Q: What chemical problem does this site on bacterial alpha-ribazole phosphatase pose?

A: It mixes aromatic and other nonpolar side chains with acidic and basic ones, so a binder must cover greasy surface while accommodating nearby charges. Every structure here, and every gain, loss or tie, is computed rather than measured.

Q: The target sequence is: MEIVLIRHTTPDIAKGICYGQSDIPLAKTFEREAELIRIALASGPFPDAVFSSPLSRCQQLASFLSPASFQVDDRLMELHFGTWEMTAWNSIDPLQLDPWMRDFVHTPCPGGESYMQLYKRTSAFLDQLRMEPLERVWVITHGGVIRAALAHCGDTTLENSFDRKIGYGTITRLHLS

The starting minibinder, 63 residues long, is: QKKTDAEKFKERVLKRMKEVKEEIKKGGKKDYKKLMKYIKKLLSAYRYAVEDYDEELLELLNL

Computed backbone of the complex, before any changes:
Amino acid sequence: MEIVLIRHTTPDIAKGICYGQSDIPLAKTFEREAELIRIALASGPFPDAVFSSPLSRCQQLASFLSPASFQVDDRLMELHFGTWEMTAWNSIDPLQLDPWMRDFVHTPCPGGESYMQLYKRTSAFLDQLRMEPLERVWVITHGGVIRAALAHCGDTTLENSFDRKIGYGTITRLHLS
Amino acid sequence: QKKTDAEKFKERVLKRMKEVKEEIKKGGKKDYKKLMKYIKKLLSAYRYAVEDYDEELLELLNL
């Protein structure tokens, strides 16, 4: 099975603000960015199924790319940063932030989740998807989920998964056997 | 000019990485592997937080 992972386009939020599962809108560049993604995907066959994170920034792109239908799955949401969401990273209490920066894989954000928990729900989605008689799927999701999917397939470790830049509107192709 | 929240956070992380690097110089080989691993974790967490791949922070991994 080929999995085409698509990161949502640029969000409308100031750099340096933590947002995670907070439902923020897309930047006004959406139509331009989405058109570039559509052109890049047009060279390949249509997918057998399309999945999206429930967050509006992913569903808006999914509606643009697959207007006929797509399926929403909560396991495709970005990391839940908990009480840090909608605050400046620089304003976060060092007593909470520093333990997370030492080990973000295993340290849950206050009121949120750890990167390992995101990895587990991403892996559960992929394990379920592997059982379906599908040859090609599109998955519109977030940077953390795409990196977790790369780790699930053995392309990276969770600790090293941010060595690779995965920008807004990028397409990442995986094979799920 | 006025620094953004992103620029302030970058400076905070850079300052911490430099402090850890100074600890390596003072501590010798005994702490080298642990402290270099910590610098790399700071960089990875910073990239997770703000998705900034500026070479300035990456250069602190060089010895």
């Amino acid at each position: 099975m080929e999995i085409v992972l698509i990161r949502h386009t640029t969000p409308d939020i100031a750099k340096g603000i933590c947002y995670g599962q907070s439902d923020i809108p897309l930047a006004k560049t959406f139509e331009r960015e989405a058109e570039l993604i559509r052109i890049a995907l047009a060279s390949g066959p249509f997918p057998d199924a399309v999945f999206s994170s429930p967050l509006s920034r992913c569903q808006q792109l999914a509606s643009f790319l697959s207007p006929a239908s797509f399926q929403v799955d909560d396991r495709l949401m970005e990391l839940h940063f908990g009480t840090w969401e909608m605050t400046a990273w620089n304003s976060i209490d060092p007593l909470q932030l520093d333990p997370w920066m030492r080990d973000f894989v295993h340290t849950p954000c206050p009121g949120g989740e750890s990167y390992m928990q995101l990895y587990k729900r991403t892996s559960a989605f992929l394990d379920q998807l592997r059982m379906e008689p599908l040859e090609r799927v599109w998955v519109i999701t977030h940077g953390g989920v795409i990196r977790a999917a790369l780790a699930h397939c053995g392309d990276t470790t969770l600790e090293n998964s941010f060595d690779r830049k995965i920008g807004y509107g990028t397409i990442t192709r995986l094979h799920l056997s | 000019q006025k620094k953004t929240d992103a620029e302030k956070f970058k400076e905070r992380v850079l300052k911490r990485m430099k402090e850890v690097k100074e600890e390596i110089k003072k501590g010798g080989k005994k702490d080298y592997k642990k402290l270099m691993k910590y610098i790399k974790k700071l960089l990875s967490a910073y990239r997770y937080a703000v998705e900034d791949y500026d070479e300035e922070l990456l250069e602190l991994l060089n010895l």

In the first trial, do K40L and Y48W sacrifice binding strength?

A: No, predicted strength is preserved. Both lie in the binder's second helix. Leu40 gives up lysine's hydrogen bond to target Asn160, while Trp48 fills the same largely aromatic pocket as tyrosine, against target Leu79, Phe81, Trp100, Phe104, Tyr115 and Phe162. The starting sequence remains the working design.

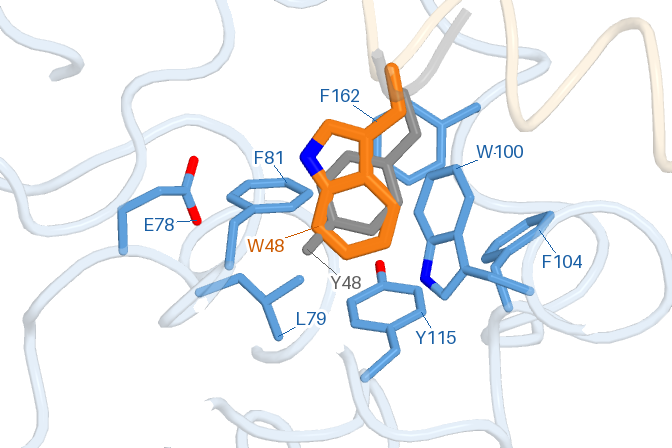
Y48W near target Phe81, Trp100 and Phe104, with the old side chain gray, the new one orange and target residues blue. Each close-up shows one of several predicted models, with close polar atoms joined by dashes; the text counts only contacts that most of the models share.

Q: Does R47K undermine what the working design does well?

A: Yes, it undermines predicted binding. Lysine keeps this second-helix position against target Phe162 and adds a salt bridge to Asp163, but binder Tyr53 stops resting on Phe162. That loss may outweigh the new charge pair. Arg47 stays.

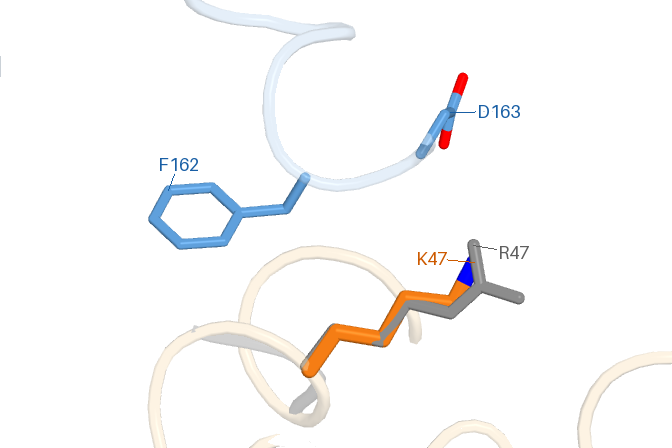
R47K beside target Phe162 and Asp163.

Q: Would S44Q with Y48E leave binding unaffected?

A: No, predicted binding drops sharply, and the binder cannot be placed reliably. Ser44 originally touches target Phe104, and Tyr48 fills the aromatic pocket. Burying a carboxylate there is probably costly, though the two changes are not separated.

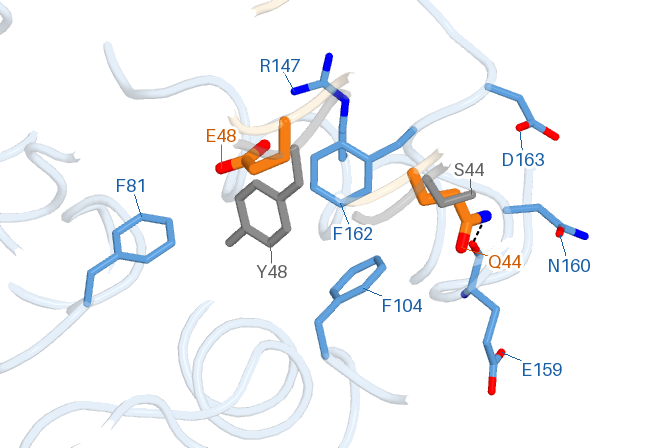
S44Q and Y48E near target Phe81, Phe104 and Phe162.

Q: What is the net effect of F9L?

A: A large predicted loss. In the binder's first helix, Phe9 spans target Trp89, Asn90, Leu97 and Met101. Leucine keeps Trp89 and Asn90 but loses Leu97 and Met101, suggesting that this patch needs the ring's reach as well as its greasiness.

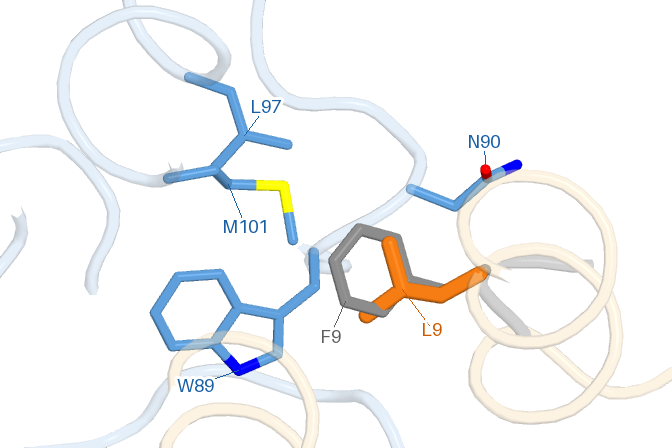
F9L against target Trp89, Asn90, Leu97 and Met101.

Q: Is binding preserved, improved or reduced by F9I with Y53D?

A: Greatly reduced in the prediction, with no dependable bound arrangement. Besides Phe9, this removes the binder's loop residue Tyr53, which hydrogen-bonds to target Arg147 and the backbone of Phe162 and Arg164, and lies against Phe162, Arg164 and Lys165. Either lost ring could be responsible.

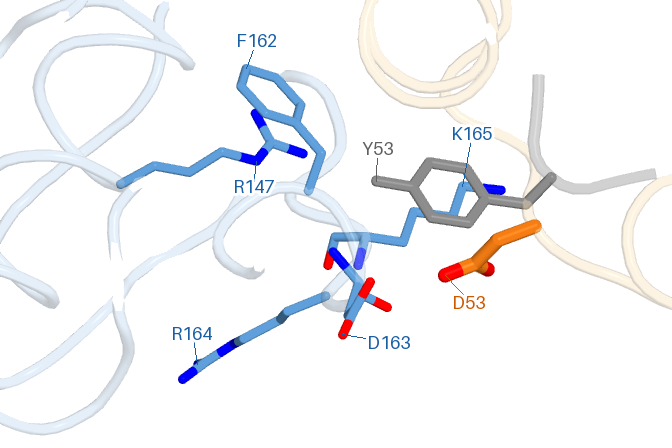
Y53D laid onto the earlier design's pose, near target Arg147, Phe162 and Arg164.

Q: Do A49E and E51W favor or disfavor binding?

A: They strongly disfavor it in the model, leaving the binder's position uncertain. Binder Ala49 nestles against target Trp89 and hydrogen-bonds to it through the backbone, while Glu51, in the following loop, pairs with target Arg7. Crowding at the first position and loss of the salt bridge at the second are both plausible causes.

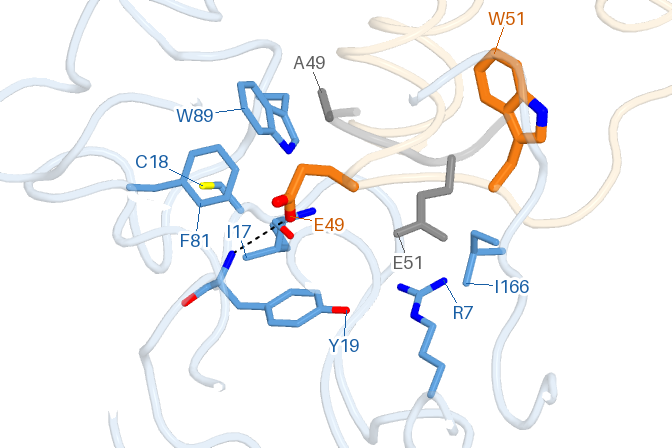
A49E and E51W near target Arg7, Phe81 and Trp89.

Q: Does Y53H sacrifice binding strength?

A: Yes, predicted strength falls. Histidine still touches target Lys165 and bonds to the Phe162 backbone, but loses the hydrogen bonds to Arg147 and Arg164 and the snug fit against Phe162 and Arg164. The smaller ring apparently cannot span this site. Tyr53 stays.

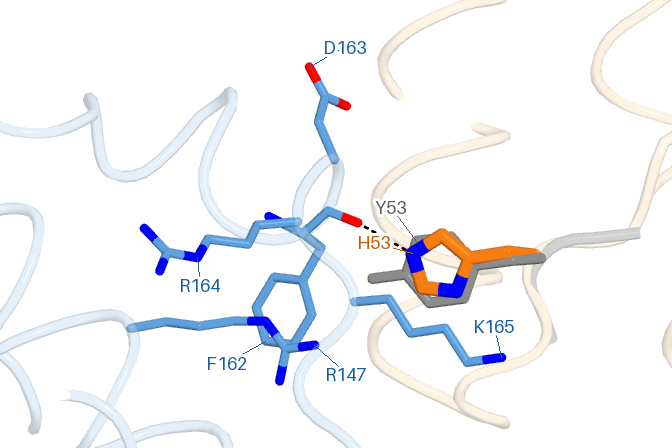
Y53H among target Arg147, Phe162, Arg164 and Lys165.

Q: Does E51D undermine the working design?

A: No, it builds on it, with better predicted binding. Aspartate keeps the salt bridge to target Arg7 using a shorter side chain. Elsewhere, binder Lys40 pairs with target Asp163, Arg47 bonds to the Phe162 backbone, and Tyr48 gains a hydrogen bond to Glu78 while leaving Trp100. The shorter link may reseat the second helix. E51D is carried forward.

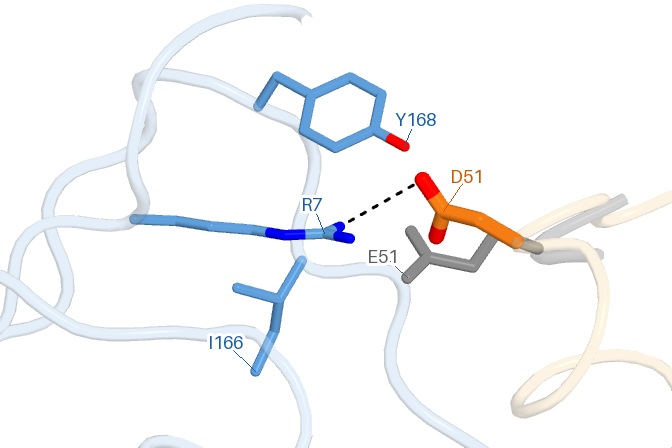
E51D near target Arg7, Ile166 and Tyr168.

Q: Would Y46E leave binding unaffected?

A: No, expected binding plunges, and no trustworthy complex emerges. Tyr46, in the binder's second helix, only grazes target Met101, so its contacts don't explain this. The ring may support the binder's own fold, or a charge may be unwelcome beside that nonpolar patch.

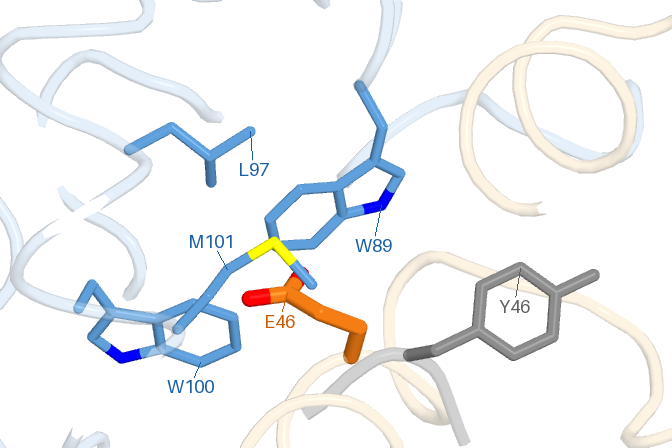
Y46E laid onto the earlier design's pose, near target Trp89, Leu97, Trp100 and Met101.

Q: What is the net effect of K41S with S44D?

A: A net gain in predicted binding. In the second helix, Lys41 lies against the likewise positive target Arg102. Serine keeps that contact without the charge and bonds to the backbone of Met101 and Arg102. Asp44 touches target Phe162 as well as Phe104, although it sits near the like charge of Asp163. Binder Arg12 also gains a salt bridge to target Asp98, while Tyr38 and Lys40 lose their hydrogen bonds to target Arg102 and Asn160. Neither change can be credited alone, and both join the working design.

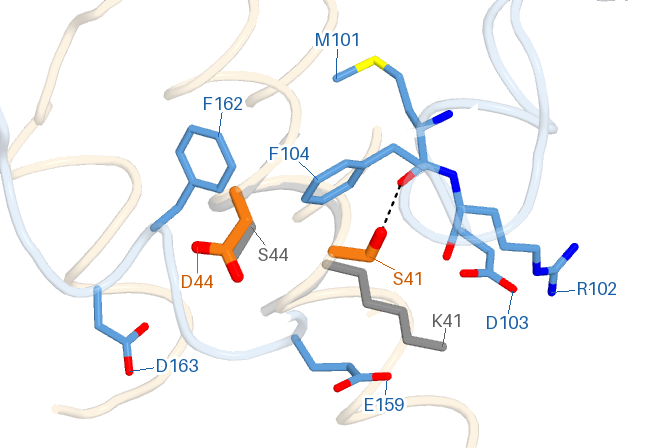
K41S and S44D near target Met101, Arg102, Phe104 and Asp163.

Q: Is binding preserved, improved or reduced by G27A with Y48W?

A: Preserved, as modelled. Binder loop position 27 has no lasting target contact with either residue. Trp48 keeps most of the pocket contacts but loses the hydrogen bond to target Glu78. Neither change is kept.

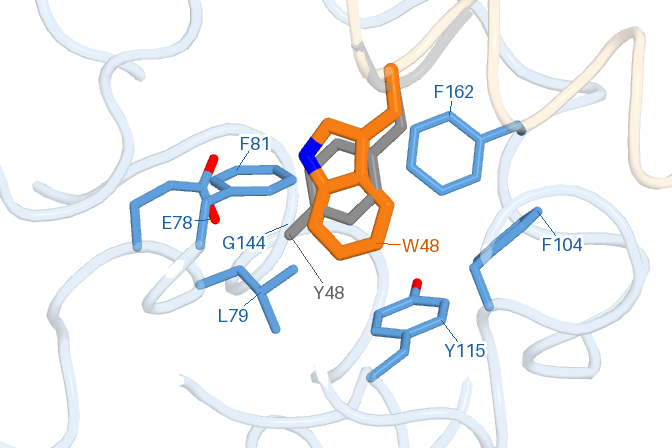
Y48W among target Glu78, Leu79, Phe81 and Phe104.

Q: Do Y46W and Y48W favor or disfavor binding?

A: Neither, by prediction. Trp46 brushes target Met101 as tyrosine does, and Trp48 again occupies the pocket without the Glu78 bond. Since position 46 accepts tryptophan but not glutamate, it may need a bulky, uncharged group. Both tyrosines stay.

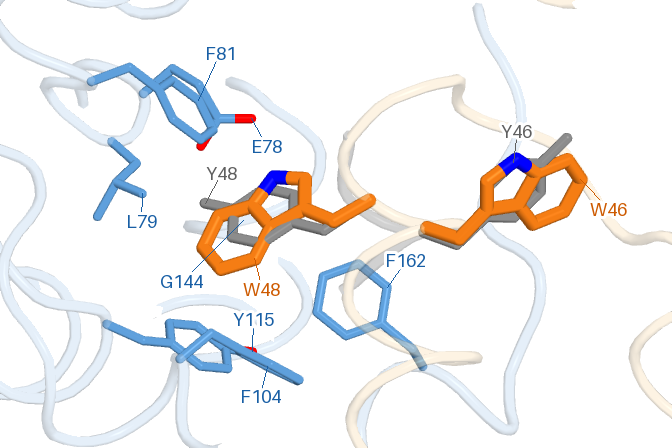
Y46W and Y48W, with target Phe81, Phe104, Tyr115 and Phe162.

Q: Does Y48W alone sacrifice binding strength?

A: No, computed strength holds. Tryptophan loses target Glu78 and Phe81 but keeps Leu79, Phe104, Tyr115, Gly144 and Phe162. Filling the pocket with a ring seems to matter more than tyrosine's hydrogen bond. With no gain, Tyr48 stays.

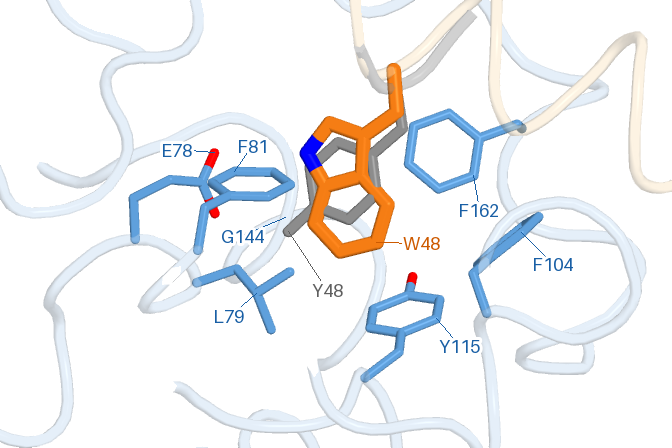
Y48W near target Leu79, Phe104, Tyr115 and Phe162.

Q: Do K8I and Y38E undermine the working design?

A: No, the variant keeps pace in predicted binding. In the first helix, Ile8 touches target Asn90 as lysine does. In the second, Glu38 keeps tyrosine's contact with target Arg102 and adds a salt bridge to it. Binder Arg12 loses its pairing with target Asp98, perhaps offsetting that. Neither change is adopted.

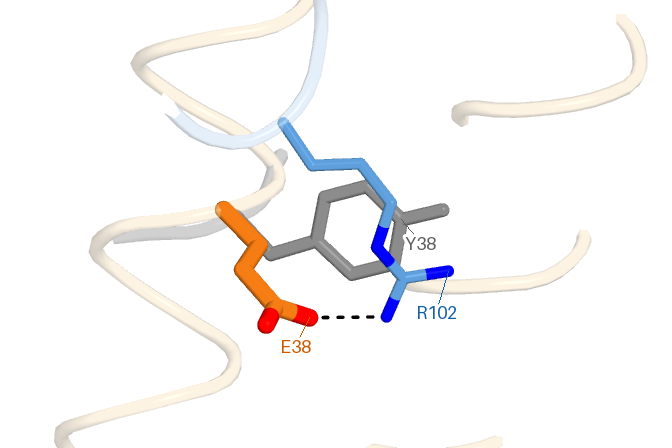
Y38E beside target Arg102.

Q: Would K18E with K21R leave binding unaffected?

A: Yes, essentially unaffected in the prediction. Neither first-helix position holds a persistent contact with the target before or after. The bridge from binder Arg12 to target Asp98 disappears again, suggesting that it is dispensable. The lysines stay.

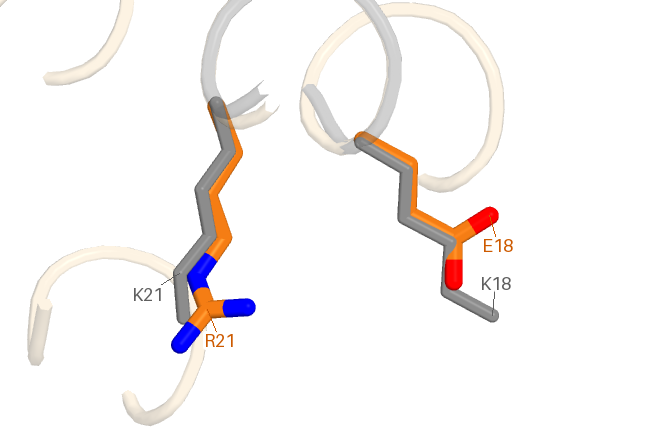
K18E and K21R, with no target residue close enough to draw.

Q: What is the net effect of D52E?

A: No net effect is predicted. Asp52, in the binder's loop, leans on target Lys15 and forms a salt bridge with it. Glutamate keeps the bridge without the close fit, so either acid seems to serve. Asp52 stays.

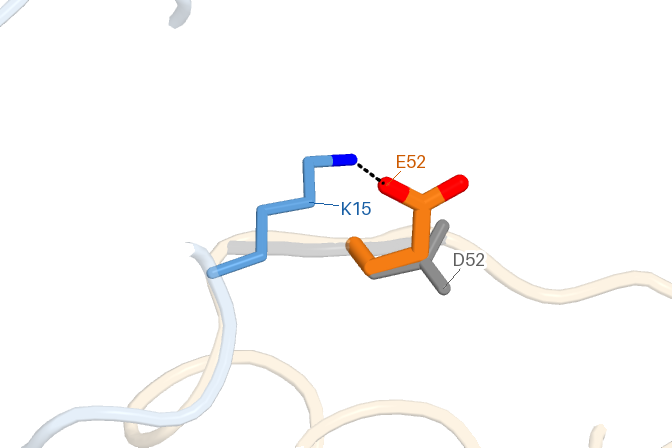
D52E beside target Lys15.

Q: Which design is best overall?

A: The one carrying K41S, S44D and E51D. Its predicted binding is far better than that of the starting design, and its interface is modelled with confidence.

Its sequence is: QKKTDAEKFKERVLKRMKEVKEEIKKGGKKDYKKLMKYIKSLLDAYRYAVDDYDEELLELLNL

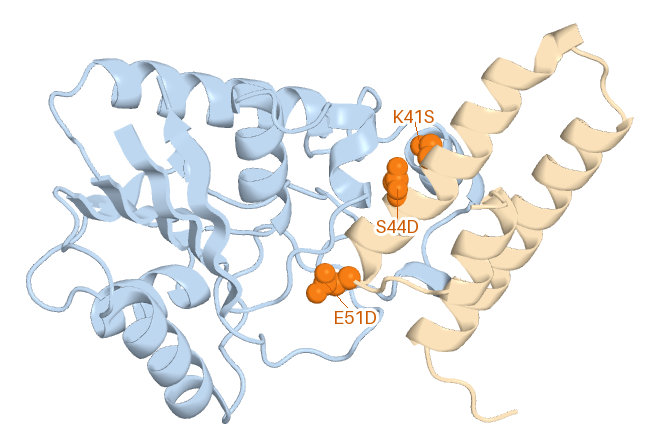
The whole final complex, with the target pale blue, the binder pale orange and the side chains changed by K41S, S44D and E51D as orange spheres.

Q: What does this target want from a binder?

A: The predictions favor an interface built on aromatic rings: phenylalanine at binder position 9, reaching from target Trp89 to Met101; tyrosine or tryptophan at 48, in the pocket around target Phe104 and Phe162; and tyrosine at 53, bonding to target Arg147 and the nearby backbone. A large ring is also favored at 46, despite its slight contact.

Around these, they favor a short acid at 51 for target Arg7, arginine at 47 by Phe162, and Ser41 together with Asp44. Either acid suits 52, and small Ala49 is safest left against target Trp89.

They argue against shrinking the rings at 9 or 53, against glutamate at 46 and, less certainly because those changes come in pairs, against glutamate at 48 or 49 and tryptophan at 51. An added salt bridge is no guarantee of better predicted binding, as the variants with Lys47 and Glu38 show.